# Shaping a minibinder against ribosomal protein uS7c

Our target was uS7c, a protein of the small ribosomal subunit from Chara vulgaris. The site combined a stretch of strands with neighbouring helices rich in lysine and arginine.

The target sequence: MSRRKIPIKRSPKPDSIYRSRLVNMMVNRILKNGKKSLASHILYNAMKEIKHKTKKNPSLILRQAVVRATPKITIKARRIGGSNYQVPVEIKPEKGHSLAIRWLLTASRKRTGKNMVFKLANELLDAAKDTGGAIRKKEETHRMAEANRAFAHFRY

We began with this helical, 66-residue minibinder: ESIRDRFSPKTVEVADEFIDDLAELWADDDDDDGKSEEEIRRMFEANAELILEPAAKALAEEEDDE

Backbone model:
């Protein structure tokens, strides 16, 4: 009996306004947590706020935020010889972007205030400067991978 | 869970969020032969001290105002 195939993962299409794959990925992630039109409203208005504050292309700021929040290494649970290990593994950027986007949105929601547009804009600006809640999650991930490197060195 | 009792509630929360993030990440991975998110989560939880200790250390460094 054949193994159930994992669906082929495609890069999301670039969005129509900024021609950015990452913009569309972030809209889709917000959509899982809410209504489609609200998700687009939140992200595009956050990008407008970023442009207002920085006078830079907000799609470039978003890319920098995602790249800096993307972990290069994390851990994977492996079962070897009946025991479970936490094995450090390098992550391809494409796979890590989804995790970075999750962290950016989660950190945004944890910010004070009710206006998600400003919360998301501020988190993206902070992440682009290598600070903020998403960057702290990335740093925690790297520390966890480093803490487990000694166990995986000879076998994984 | 006796191992989790050795850590602060905040440390446990950080570790659980990390496990949730990693379970979602690896549920899509071909290398795990289609393991469910729940099965991957149980694998992390089976040796959770390897996540709980670094989480506690990270929180302690945050309190030092670095």
């Amino acid at each position: 009996m054949s193994r159930r195939k994992i669906p082929i993962k495609r890069s999301p299409k670039p969005d129509s306004i900024y021609r950015s794959r990452l913009v569309n990925m972030m809209v889709n992630r917000i959509l899982k947590n809410g209504k489609k039109s609200l998700a687009s409203h939140i992200l595009y208005n956050a990008m407008k706020e970023i442009k207002h504050k920085t006078k830079k292309n907000p799609s470039l700021i978003l890319r920098q935020a995602v790249v800096r929040a993307t972990p290069k290494i994390t851990i994977k649970a492996r079962r070897i010889g009946g025991s479970n290990y936490q094995v450090p593994v390098e992550i391809k950027p494409e796979k890590g972007h989804s995790l970075a986007i999750r962290w950016l949105l989660t950190a945004s929601r944890k910010r004070t205030g009710k206006n998600m547009v400003f919360k998301l804009a501020n988190e993206l600006l902070d992440a682009a400067k290598d600070t903020g809640g998403a960057i702290r999650k990335k740093e925690e991930t790297h520390r966890m991978a480093e803490a487990n490197r000694a166990f995986a060195h000879f076998r994984y | 869970e006796s191992i989790r009792d050795r850590f602060s509630p905040k440390t446990v929360e950080v570790a659980d969020e990390f496990i949730d993030d990693l379970a979602e990440l690896w549920a899509d991975d071909d290398d795990d032969d289609g393991k469910s998110e729940e099965e991957i989560r149980r694998m992390f939880e089976a040796n959770a001290e390897l996540i709980l200790e670094p989480a506690a250390k990270a929180l302690a460094e945050e309190e030092d105002d670095e």

Nothing here was measured experimentally; the structures and the binding effects were all computational predictions. In each round, a script changed the best design so far, which we'll call the baseline.

## Round 1: V14I+D30E

For V14I+D30E, the predicted effect on binding was an increase, and the pair entered the baseline. Binder Val14, in helix 2, had grazed target Lys137 and Glu140, whereas isoleucine grazed only Glu140. Loop position 30 made no lasting contact either way. Elsewhere, binder Asp28 gained a salt bridge to target Arg10, while binder Glu61 lost one to target Arg143. These contacts offered no clear explanation.

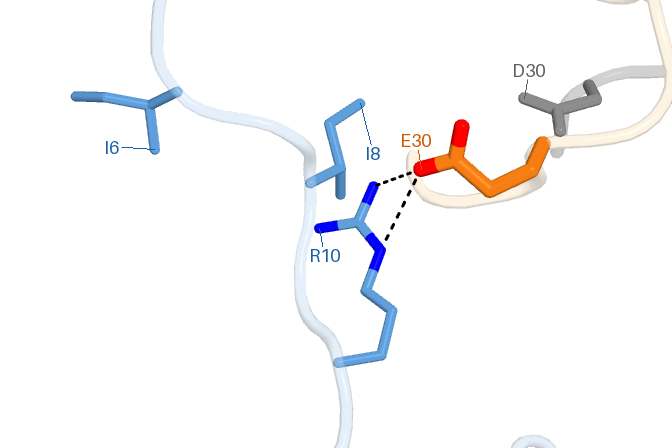
D30E near target Ile6, Ile8 and Arg10, with the old side chain gray, the new one orange and target residues blue. Dashes in these pictures mark polar contacts in a single prediction; the text counts only contacts that most of the models share.

## Round 2: F44Y+P54L

Once F44Y+P54L was introduced, the modelled interaction strengthened, and both changes were kept. In binder helix 3, Phe44 had rested against target Ile75, Lys76, Ala77 and Gln86. Tyrosine preserved that packing and hydrogen-bonded to the backbone of Ile75 and Ala77. In helix 4, Leu54 retained proline's contacts with target Met144 and Ala147 and also reached Asn148. Either the added hydroxyl or leucine's longer reach could have helped.

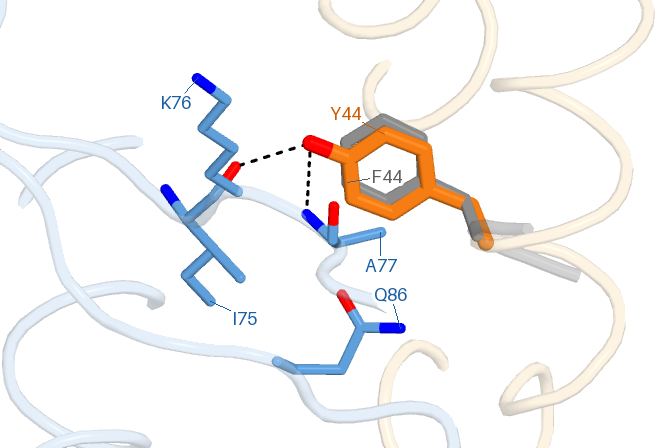
F44Y with target Ile75, Lys76, Ala77 and Gln86.

## Round 3: N47S+A55L

Variant N47S+A55L had far lower predicted affinity than the baseline and was dropped. The binder's loop residue Asn47 had hydrogen-bonded to the backbone of target Asn84; the shorter serine bonded to Gln86 instead. Binder Leu55 pressed against target Met144, which alanine had only brushed. We might suspect the lost backbone bond or crowding by leucine, but we can't separate them.

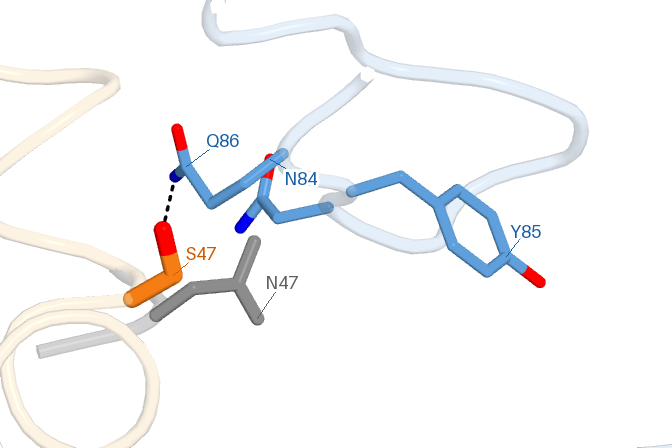
N47S beside target Asn84, Tyr85 and Gln86.

## Round 4: D21S+I51A

The computed effect of D21S+I51A was a large decrease in binding, so the baseline stood. Serine at binder position 21 kept the hydrogen bond to target Trp103 but gave up aspartate's salt bridge to Arg102. Shrinking binder Ile51 removed its packing against target Gln86. Losing a charge beside a basic helix, losing hydrophobic bulk, or both, plausibly explained the result.

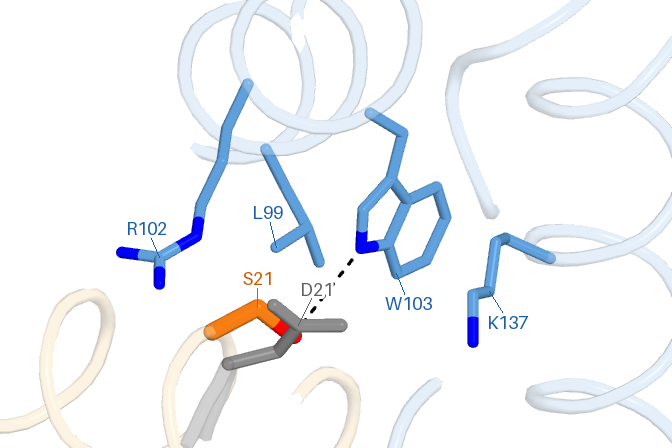
D21S among target Leu99, Arg102, Trp103 and Lys137.

## Round 5: I14V+Y44F

With I14V+Y44F in place, the predicted interaction weakened sharply, and the pair was discarded. Binder Ile14 had leaned on target Glu140, and Tyr44 had bonded to the target's strand backbone. The variant could not be placed reliably, so its contacts were unknown. The missing hydroxyl was one suspect. Notice, though, that the starting design had both Val14 and Phe44, so their effect probably depended on the surrounding sequence.

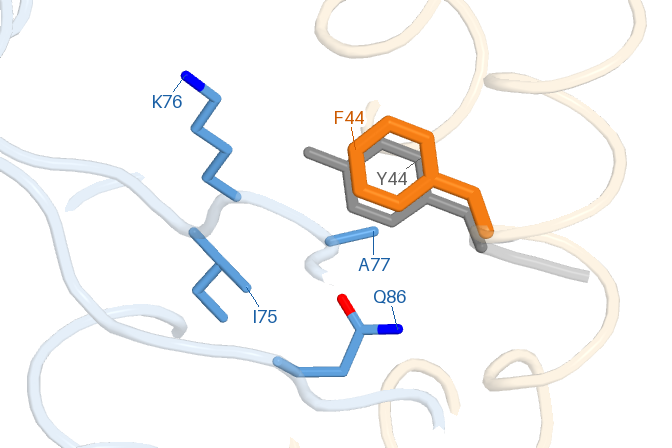
Y44F, overlaid on the earlier design's pose, with target Ile75, Lys76, Ala77 and Gln86.

## Round 6: L54F

Against the baseline, L54F showed lower computed affinity, and leucine stayed. The ring still met target Met144 and Ala147 but exchanged Asn148 for Arg143. Farther away, binder Phe18 left target Ile75, and binder Leu50 left target Gln86. Because this change came alone, we can infer that the rigid ring suited this spot less well, perhaps by shifting the binder.

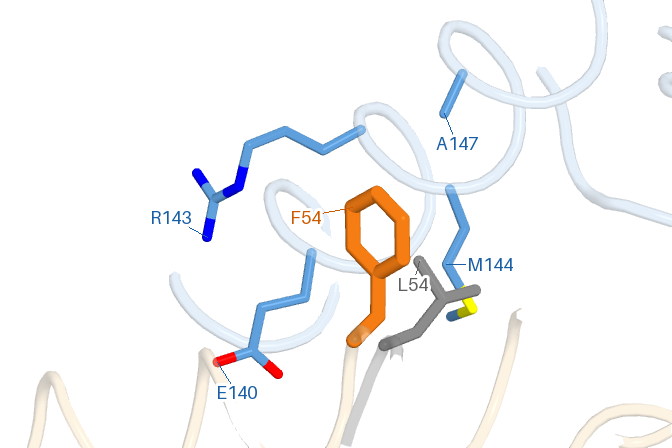
L54F near target Glu140, Arg143, Met144 and Ala147, with the old binder overlaid on the new pose.

## Round 7: W26Y+A55G

For W26Y+A55G, the predicted difference in binding was essentially none, and neither change was adopted. Binder Trp26, in helix 2, had lain against target Lys76, Val89 and Lys95. Tyrosine kept both lysines, lost Val89 and hydrogen-bonded to Thr74, possibly an even trade. Binder Gly55, like alanine, only skimmed target Met144.

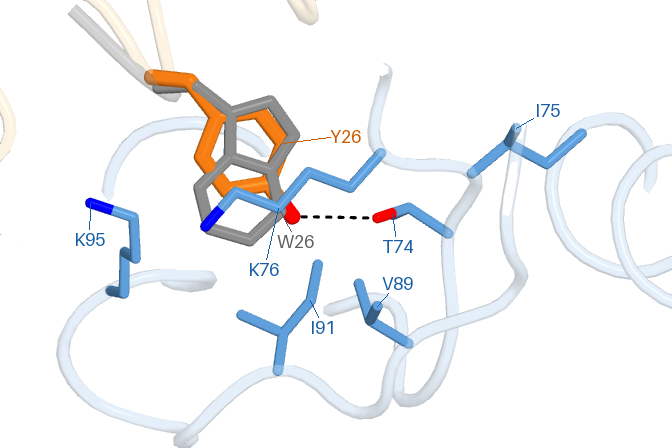
W26Y with target Thr74, Lys76, Val89 and Lys95.

## Round 8: L22F+L25K

After L22F+L25K went in, the modelled interaction became much weaker, and the baseline held. In binder helix 2, Leu22 had touched target Thr74, and Leu25 had packed against target Lys95 and Leu99. No trustworthy arrangement emerged for the variant. Phenylalanine may have been too bulky, or the new lysine may have been repelled by Lys95.

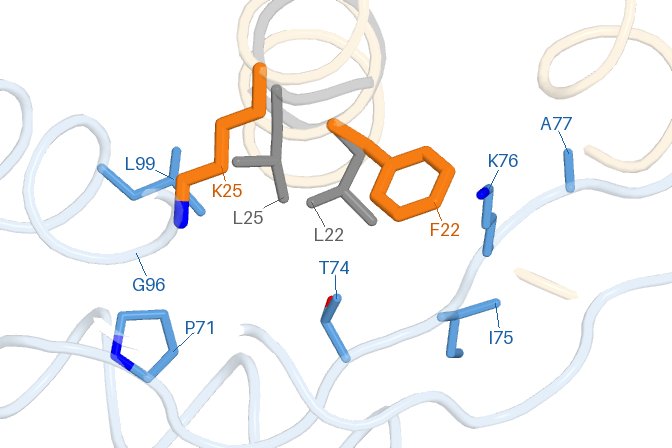
L22F+L25K, overlaid on the earlier design's pose, near target Thr74, Ile75, Gly96 and Leu99.

## Round 9: D65E

Variant D65E was similar to the baseline in predicted affinity and was set aside. Near the binder's C-terminus, Asp65 had scarcely reached target Arg143. Glutamate, one carbon longer, formed a salt bridge with it. Exposed ion pairs compete with water, which may be why this one added so little.

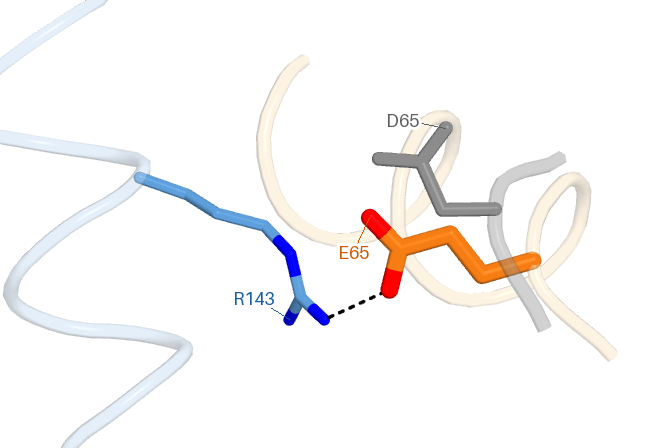
D65E beside target Arg143.

## Round 10: D20E

The computed effect of D20E on binding was negligible, so aspartate remained. Here the longer side chain turned a glancing contact with target Arg102 into packing and a salt bridge. Binder Asp21 already paired with that arginine, so another acid perhaps had little to offer.

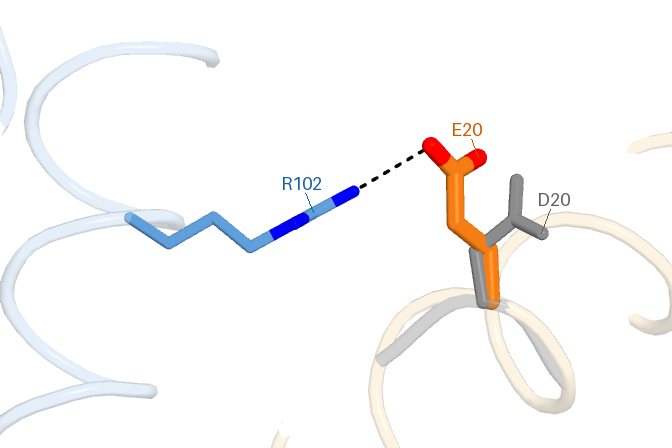
D20E beside target Arg102.

## Round 11: D29Q+A58M

Once D29Q+A58M was introduced, the predicted interaction weakened greatly, and the pair was rejected. Glutamine at binder loop position 29 still touched target Lys95 but lacked aspartate's salt bridge. Binder Leu25 also lost its backbone hydrogen bond to that lysine, and Trp26 its packing there. In helix 4, Met58 met target Glu140, whereas alanine had met Arg143. A looser hold on Lys95 was one plausible cause, and methionine's bulk another.

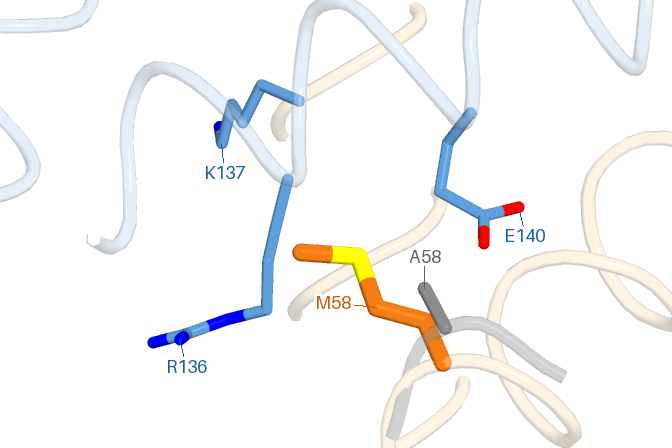
A58M near target Arg136, Lys137 and Glu140, with the old binder overlaid on the new pose.

## Round 12: L22M+D65E

Variant L22M+D65E had higher computed affinity and became the baseline. Binder Met22 sat against target Thr74 just as leucine had, and binder Glu65 again bridged to target Arg143. You'll recall that D65E alone made little difference. That pointed to methionine or the combination, though the contacts didn't reveal why.

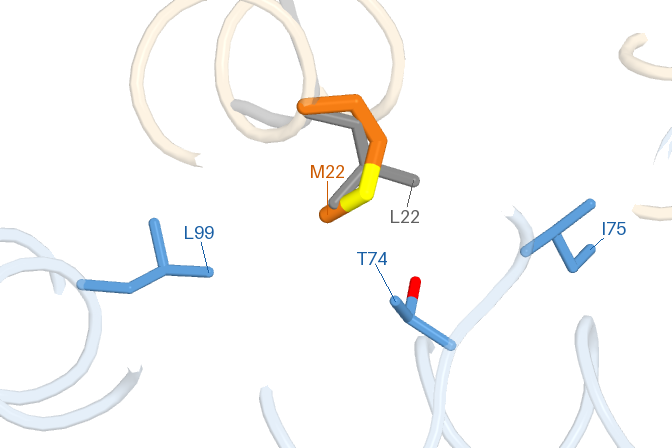
L22M with target Thr74, Ile75 and Leu99.

## Round 13: E62L

For E62L, the prediction was an increase in binding, and the change was carried forward. Binder Glu62, in helix 4, had packed against target Arg143 but lay close to the likewise negative Glu140. Leucine nestled among target Arg136, Glu139, Glu140 and Arg143, whose side chains have nonpolar stems. Salt bridges also returned between binder Asp21 and target Lys137, and between binder Glu61 and target Arg143. Relieved repulsion and broader packing probably both contributed.

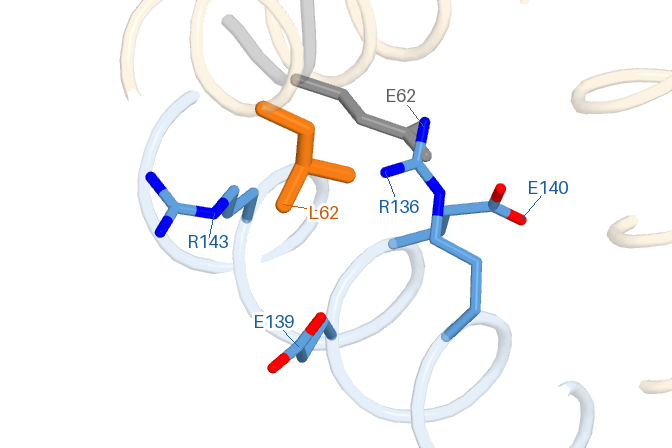
E62L among target Arg136, Glu139, Glu140 and Arg143.

## Round 14: I3L+E61M

With I3L+E61M introduced, the modelled interaction persisted much as before, and so did the baseline. Binder position 3, in helix 1, had no stable target contact with either residue. Binder Met61 kept glutamate's packing against target Arg143 without the salt bridge, suggesting that this bridge was dispensable.

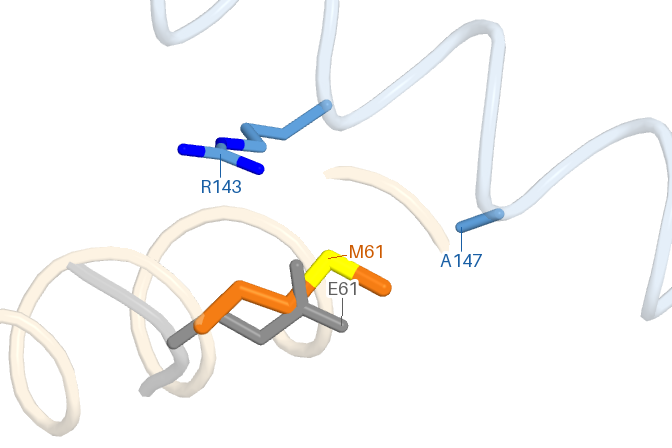
E61M with target Arg143 and Ala147.

## Round 15: M22L

Variant M22L roughly matched the baseline in predicted affinity, so methionine stayed. Both side chains touched target Thr74, while contacts elsewhere were traded to little net effect. In this background, then, methionine had no clear advantage, which cautions us against crediting it alone for round 12.

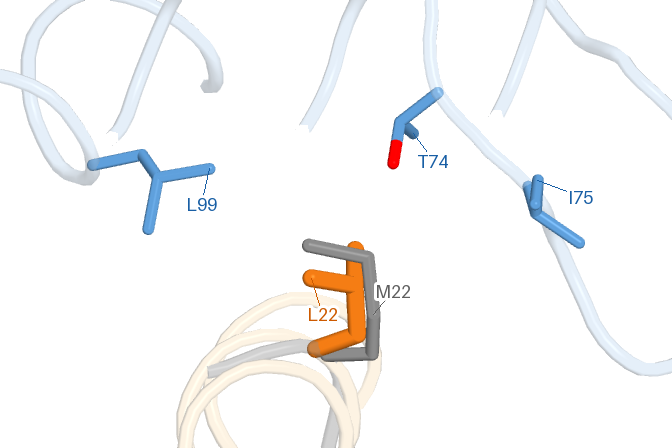
M22L with target Thr74, Ile75 and Leu99.

## Round 16: L25Y+L50E

The computed effect of L25Y+L50E was a steep fall in binding, and neither change was kept. Binder Leu25 had held target Lys95 through packing and a backbone hydrogen bond, while binder Leu50 had rested on target Gln86. The variant's placement was too uncertain to read. An oversized ring at 25 or a charge at 50 could have been responsible.

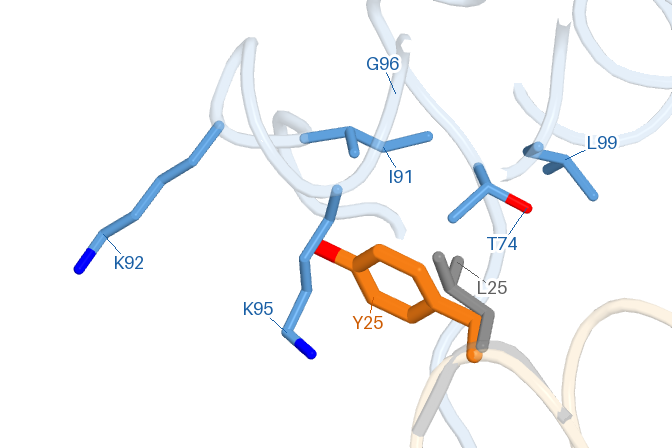
L25Y, overlaid on the earlier design's pose, near target Thr74, Ile91, Lys95 and Leu99.

## The resulting design: V14I+L22M+D30E+F44Y+P54L+E62L+D65E

The best design came from round 13. It had a confidently modelled interface and was predicted to bind far better than the start.

Its sequence: ESIRDRFSPKTVEIADEFIDDMAELWADDEDDDGKSEEEIRRMYEANAELILELAAKALAELEDEE

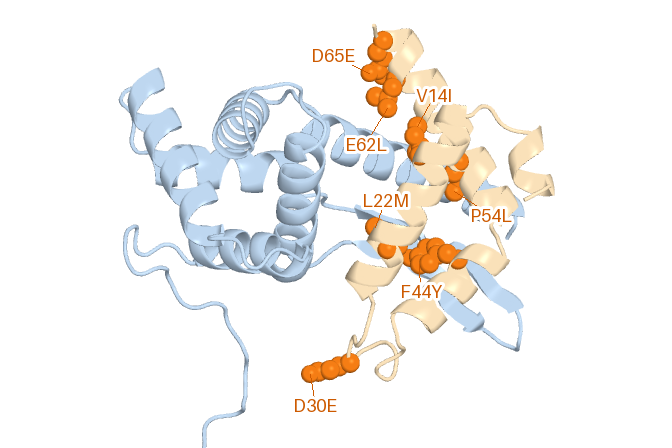
The whole final complex, with the target pale blue, the binder pale orange and side chains that differ from the start as orange spheres.

## What this target wants from a binder

So what did the predictions favor? Along the target's strands, they favored binder Tyr44 and Asn47, which hydrogen-bonded to the backbone, with hydrophobic Leu50 and Ile51 against target Gln86. Facing the basic helices, they favored acids, notably binder Asp21 at target Arg102 and binder Asp29 at target Lys95. Between those acids, the binder did well with leucine or methionine at 22, leucine at 25 and an aromatic ring at 26. Most of this evidence came from paired changes, so individual credit remained uncertain.

The cleanest lessons came from binder helix 4. The predictions preferred leucine over phenylalanine at 54, against target Met144 and Ala147, and leucine over glutamate at 62, beside target Glu140.

They argued against placing an acid next to that target glutamate and, more tentatively, against neutralizing binder positions 21 and 29 or putting rings or charges in place of the binder's packed leucines. Extra salt bridges from binder positions 20 or 65, on their own, did little for predicted affinity.